Editing a minibinder against a bacterial PAS domain

The target was a bacterial PAS domain-containing protein, possibly one domain of a longer chain. Its binding site spanned an N-terminal helix and the face of a sheet, both offering hydrophobic side chains edged by charged ones. All structures and binding effects here were computed, and none was measured.

Target sequence: MRQGPHDELPIDRLFEESSDPVYIIDPPRDRIVEANAAGCRMLEYTREELLATPISDIHPAELPQLQTFFDVALADGANWTIALSCRTKSGKFLPTELALYLLDTGKELYVVGLLRDRSEHRG

Starting binder, 93 residues: SSLLRSFKRALKNFVGLGPDPNWILTPIITVFAVAKRVSKDNKEEYKKILKELSEESIKLVKEYEEDNGGSSSEESLEEELKEIIEEEKEYLE

Folding the sequences together gives this model.
């Protein structure tokens, strides 16, 4: 996508500014290809660092369990769990709620991940 | 189009996923952001997708708010979504 001057579309700003951590994922490459500010902050990565970090390095659960979770999402179009934890850059383990859904554009296959820290819910 | 069907399936599968969290607007915003990305510089294609996804998204939000019996939010999700959509349409002119 090419950005010109003054093309900060409302959707792009809302994605970036949403308080919900969101990630756009390329599963064959084990990479996050986009993340909003909340997503970067939750995992304690800058955006540049996060896009360079394999997803398997972020989730400390066994790789077979994570792979199975993704495989179900790819087959069914979506999957949801509270059984996986993620690891922040500083090494903190967060119990999470994770949802994945498949976006197949015909040309590219994306998975969108929504992540919620189950330990930080303060009223 | 196949693109539109994929986005509508994603919205249906994702809106209200999980027992407690009300993950509604963020998934919709993300689908729109991906739709914009895959449309590249083709404003006509993005406008068509935006129109249809907006209609589907508003329906899903209405149903979700009705099924979940009121909201702690001061503004309804439907009203908030309509404002977002209107801003996007104006920017595309």
């Amino acid at each position: 996508m090419r950005q010109g001057p003054h093309d900060e579309l409302p959707i792009d700003r809302l994605f970036e500014e949403s308080s919900d951590p969101v990630y756009i994922i390329d599963p064959p490459r084990d990479r996050i290809v986009e993340a909003n500010a909340a997503g970067c902050r939750m995992l304690e990565y800058t955006r540049e660092e996060l896009l360079a970090t394999p997803i398997s390095d972020i989730h400390p659960a066994e790789l077979p369990q994570l792979q199975t979770f993704f495989d179900v999402a790819l087959a069914d179009g979506a999957n949801w769990t509270i059984a996986l934890s993620c690891r922040t850059k500083s090494g903190k383990f967060l119990p999470t709620e994770l949802a994945l859904y498949l976006l197949d554009t015909g040309k590219e296959l994306y998975v969108v991940g929504l992540l919620r820290d189950r330990s930080e819910h303060r009223g | 189009s196949s693109l539109l069907r994929s986005f509508k399936r994603a919205l249906k599968n994702f809106v209200g996923l999980g027992p407690d969290p009300n993950w509604i607007l963020t998934p919709i915003i993300t689908v729109f952001a991906v739709a914009k990305r895959v449309s590249k510089d083709n404003k006509e294609e993005y406008k068509k997708i935006l129109k249809e996804l907006s209609e589907e998204s508003i329906k899903l939000v209405k149903e979700y708010e009705e099924d979940n019996g009121g909201s702690s939010s001061e503004e309804s999700l439907e009203e908030e979504l309509k404002e977002i959509i209107e801003e996007e349409k104006e920017y595309l002119e």

Each candidate was made from the template, meaning the best design so far, and compared with it. Residues belong to the binder unless assigned to the target.

Candidate 1 was I29Y/R37S/I84V. In helix 2, I29 lay against target L14 and F15, and R37 grazed target E34 and Y110; in helix 4, I84 touched target L14. The model said these edits weakened the interface. Y29 lost target F15 and S37 made no lasting contact, although V84 added target I11. Tyrosine may have fitted poorly, but no edit was isolated.

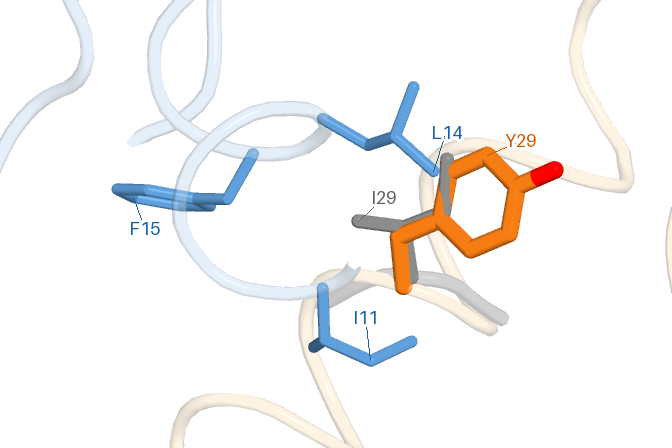
I29Y near target I11, L14 and F15, with the old side chain gray, the new one orange and target residues blue. In every panel, a dashed line is a polar contact in that particular model; some don't hold up in repeat predictions, and the text doesn't count them.

Candidate 2 was F32I/I84K/E88K. F32 touched target I11 and I84 target L14, while E88 met target L9 and I11 and hydrogen-bonded to the latter's backbone. Afterward, the binder was predicted to hold on far more loosely than the template. I32 and K84 disengaged, and K88 reached only target L14. Losing aromatic cover and a hydrogen-bond acceptor around target I11 probably contributed.

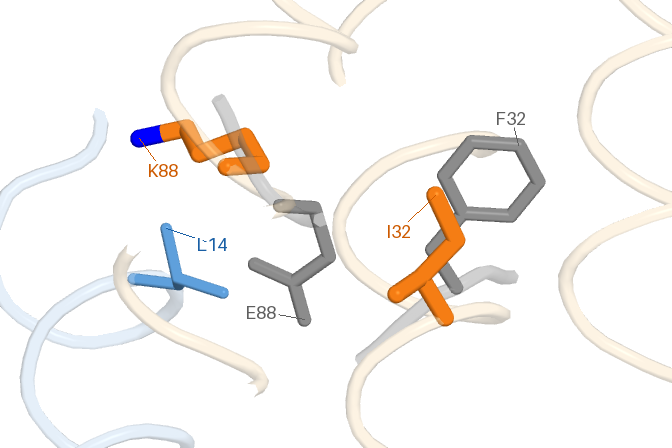
E88K and F32I near target L14, with the old binder overlaid on the new pose.

Candidate 3 was K36L/R37Q/Y91F. K36 formed a salt bridge with target D12, R37 sat at the interface's edge, and Y91 lay along target D7 to P10, hydrogen-bonding to the D7 backbone. Predicted binding deteriorated. The binder shifted, L36 only brushed target D12, Q37 moved to target L9 and P10, and F91 disengaged. The missing tyrosine hydroxyl was one plausible cause.

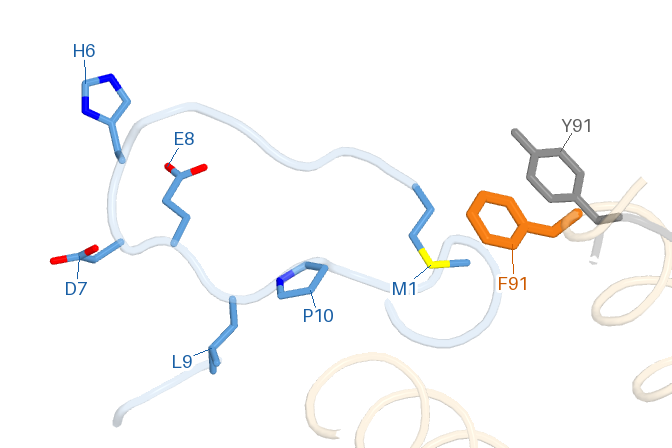
Y91F beside target D7, E8, L9 and P10.

Candidate 4 was P27D/I29L. P27, in helix 2, rested on target Y101 and L114, and I29 on target L14 and F15. Against the template, the variant was predicted to bind much more weakly. D27 scarcely reached target L114, L29 kept only target L14, and nearby W23 lost target E97 and A99. A carboxylate was probably costly on this hydrophobic patch.

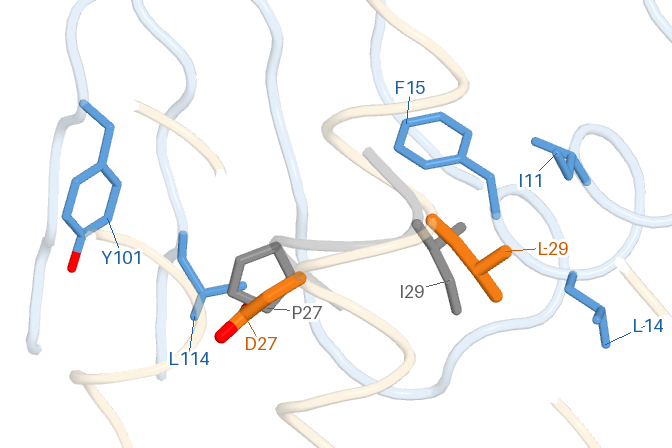
I29L and P27D among target L14, F15, Y101 and L114.

Candidate 5 was T30D/F32W/K36R. T30 nestled among target F15, V22, I24 and V112, F32 touched target I11, and K36 paired with target D12. According to the model, the edits weakened the interface. W32 and R36 kept those partners. D30 hydrogen-bonded to target Y101 but retained only V112 from its pocket, making a charge in nonpolar surroundings the likeliest culprit.

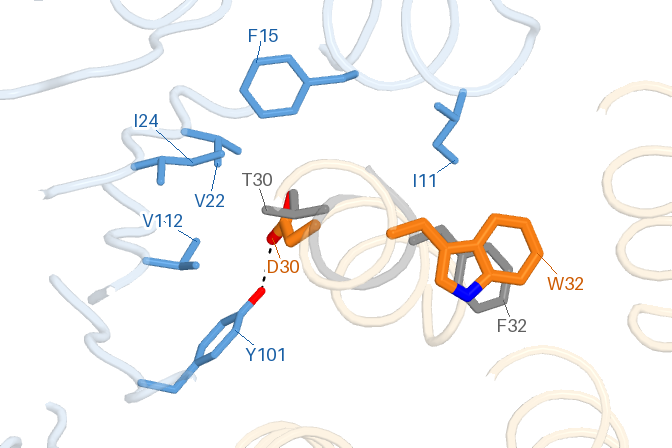
T30D and F32W with target I11, F15, V22, I24, Y101 and V112.

Candidate 6 was L3H/L17D, both in helix 1. L3 touched target T105, and L17 target W80. The edited binder was expected to hold on about as tightly as the template, which stayed in place. H3 skimmed target D104 and D17 had no stable partner, suggesting that these leucines contributed little.

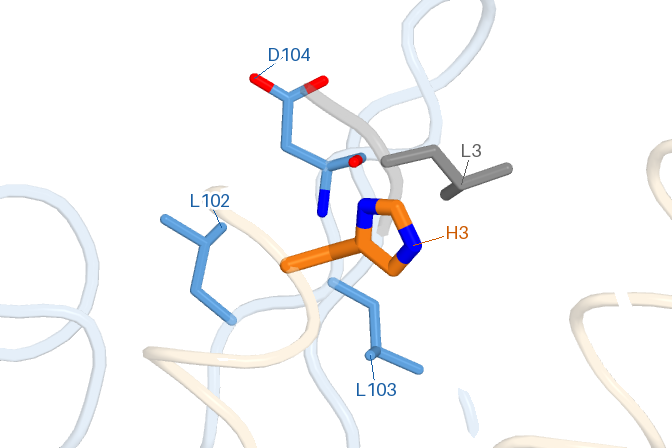
L3H near target L102, L103 and D104, with the old binder overlaid on the new pose.

Candidate 7 was E88P, replacing the glutamate that touched target L9 and accepted a hydrogen bond from the target I11 backbone. Modelled binding deteriorated. P88 only grazed target I11 and L14. Proline cannot supply that side-chain bond and may also have distorted helix 4.

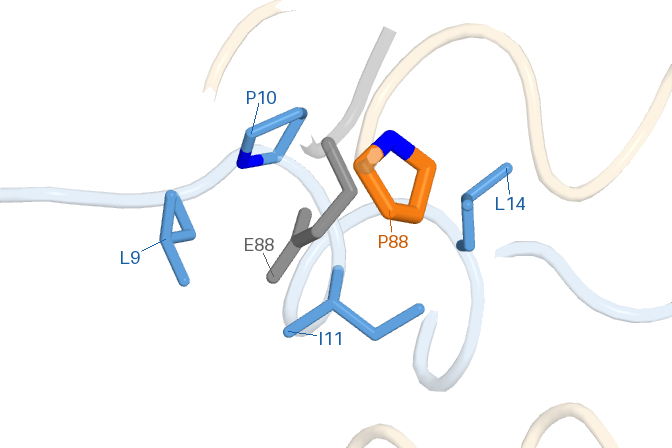
E88P beside target L9, P10, I11 and L14.

Candidate 8 was F14Q/K36S. F14, in helix 1, lay on target A99 and Y101, while K36 touched target M1 and L9 and paired with target D12. This variant was predicted to bind tighter, and it became the template. Q14 had no persistent contact, S36 hydrogen-bonded to target D12, and A33 gained target F15. Less bulk may have let the binder settle, but the contacts did not clearly explain the gain.

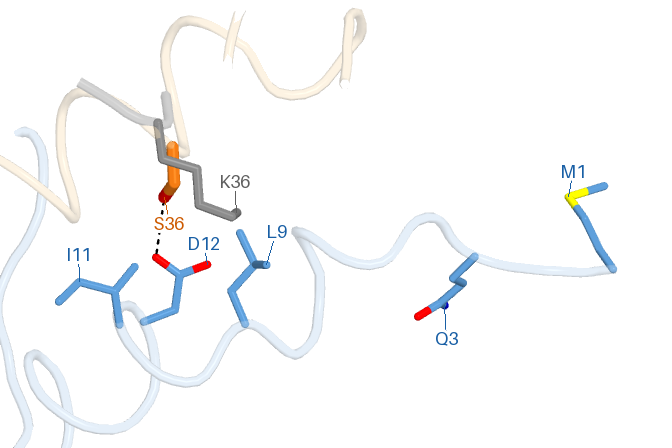
K36S near target M1, L9, I11 and D12.

Candidate 9 was N13F/A33K/V38I. N13, in helix 1, hydrogen-bonded to the target D76 backbone; in helix 2, A33 touched target F15 and V38 target T105. The model said these edits strengthened the interface, so they were carried forward. F13 spread over target A78, N79 and W80, and I38 kept target T105. K33 lay along target F15 and E34 and formed a salt bridge with target D12, which S36 released. Both aromatic burial and charge pairing could have helped.

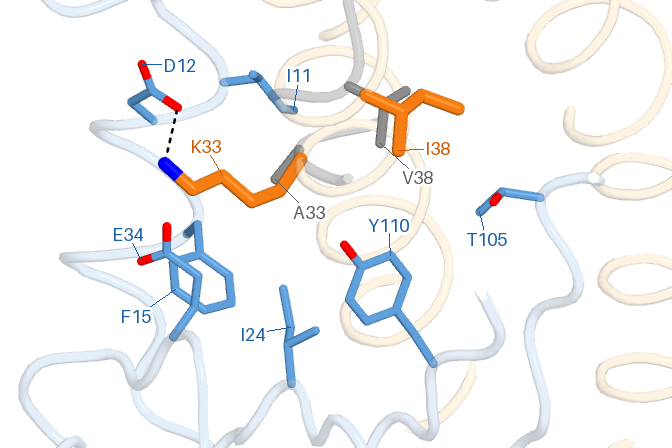
A33K and V38I with target D12, F15, E34 and T105.

Candidate 10 was E90P/Y91N/L92A, at the end of helix 4. E90 had no regular partner, Y91 touched target R2, L9 and P10, and L92 brushed target L9. The binder was then predicted to hold on far more loosely. None of the new residues stayed in contact, and the pose shifted. Losing the ring, disturbing the helix with proline, or both may have freed this end.

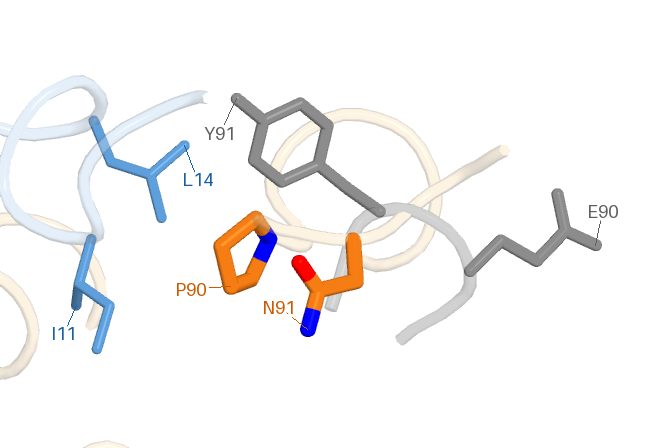
Y91N and E90P near target I11 and L14, with the old binder overlaid on the new pose.

Candidate 11 was R9H, in helix 1, where arginine lightly touched target D76 and G77. Predicted binding remained comparable, and the template was kept. H9 hydrogen-bonded to the target D76 backbone and met target G77. At this edge, a new bond probably just replaced one with water.

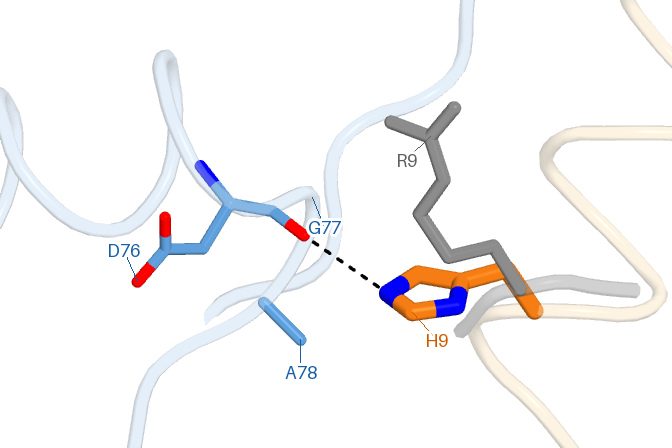
R9H beside target D76, G77 and A78.

Candidate 12 was S36V, at a serine that by then only skimmed target L9. Relative to the template, the variant was computed to bind more weakly. V36 touched target I11, but distant S2 lost hydrogen bonds to the backbone of target D104 and G106. The branched side chain may have nudged the binder out of position.

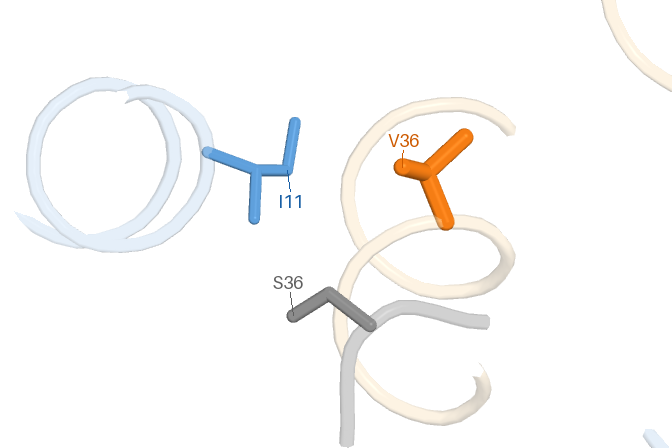
S36V near target I11, with the old binder overlaid on the new pose.

Candidate 13 was T26H/V34D/K43L. In helix 2, T26 hydrogen-bonded to target D20 and touched target V22 and L114, while V34 sat among target I24, L103 and Y110. K43, in helix 3, touched target M1. The model said the edits greatly weakened the interface. It could not place the binder reliably, so the new contacts were unknown. Crowding at 26 and buried charge at 34 were both plausible causes.

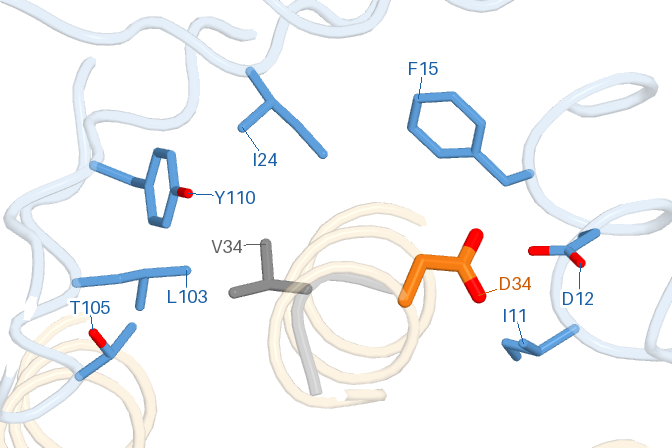
V34D near target I24, L103 and Y110, with the variant overlaid on the earlier design's pose.

Candidate 14 was Y46A, in helix 3, where tyrosine rested against target L9. After this edit, the binder was expected to hold on much more loosely. A46 fell out of contact, V34 lost target I24, and R37 lost target V33. Such a large effect suggested that the ring also braced the binder's helices.

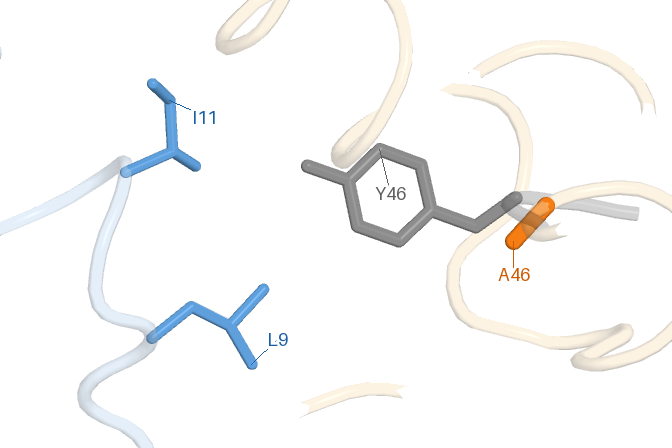
Y46A near target L9 and I11.

Candidate 15 was E90D/L92E. E90 made no sustained contact, and L92 just reached target L9. Computed binding deteriorated. The new residues behaved much like the old, so the contacts left the loss unexplained.

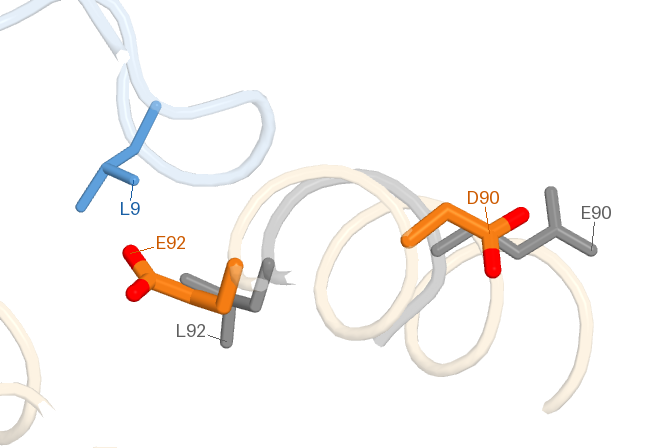
L92E and E90D near target L9.

Candidate 16 was P27F, at a proline that in this template touched only target L114. The variant was predicted to bind tighter and became the template. F27 covered target Y101, V112 and L114, while F13 also gained target Y101. The ring probably filled hydrophobic space that proline left open, consistent with the predicted loss in the candidate carrying aspartate here.

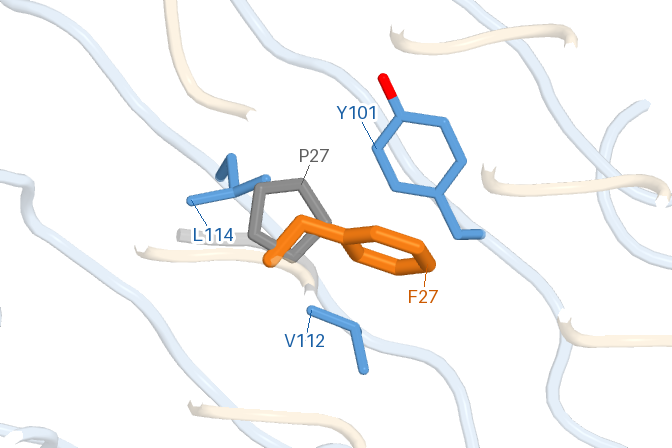
P27F against target Y101, V112 and L114.

Candidate 17 was D20T/V34L/I84V. D20, in a loop, formed a salt bridge with target R116; V34 touched target I24, L103 and Y110; and I84 touched target L14. The model said the interface stayed about as strong, and the template was retained. T20 lost the bridge, while L34 and V84 kept their partners. The bridge seemed dispensable and the hydrophobic swaps tolerable, though opposing effects could have cancelled.

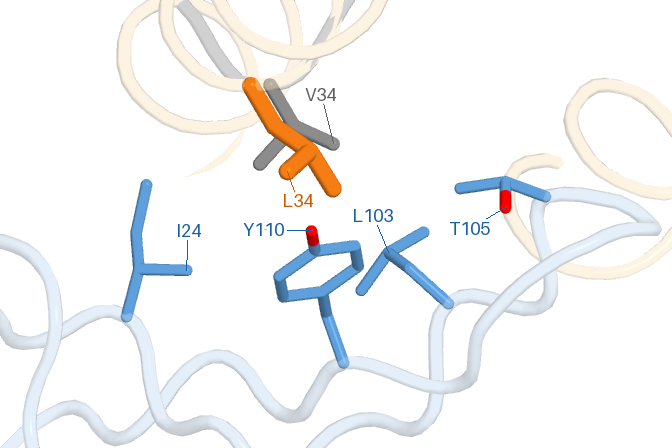
V34L among target I24, L103, T105 and Y110.

The best design overall was candidate 16, carrying N13F/F14Q/P27F/A33K/K36S/V38I. It was predicted to bind far better than the start, with a confidently modelled interface.

Final binder: SSLLRSFKRALKFQVGLGPDPNWILTFIITVFKVASRISKDNKEEYKKILKELSEESIKLVKEYEEDNGGSSSEESLEEELKEIIEEEKEYLE

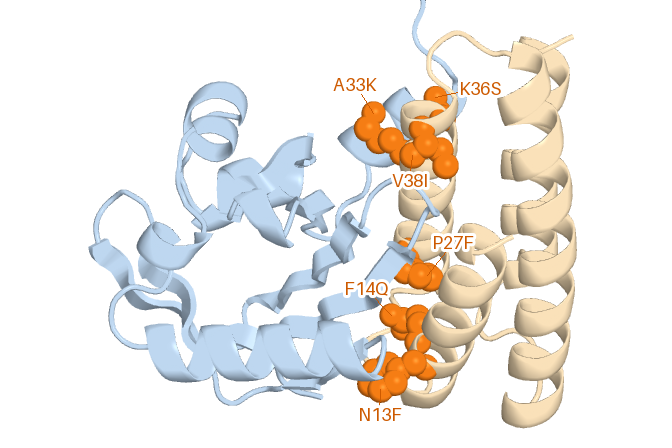
The final complex, with the target pale blue, the binder pale orange and side chains that differ from the start shown as orange spheres.

The predictions favored an uncharged, largely hydrophobic helix 2 face against the target's sheet: phenylalanine at 27 over target Y101, V112 and L114, threonine at 26 and 30, and valine or leucine at 34, with W23 alongside. Around the target's N-terminal helix and the loop before it, they favored I29, F32, aromatic rings at 46 and 91, a small aliphatic residue at 84, and glutamate at 88 to accept the backbone hydrogen bond. Single edits supported F27, S36, Y46 and E88 directly. Other preferences rested on grouped edits, including F13 by target W80 and K33 by target D12.

The modelled interface tolerated the changes tried at 3, 9, 17 and 20. The predictions argued against acidic residues at 27, 30 and 34, valine in place of the small polar serine at 36, proline in helix 4, and removing the rings that lay against target L9.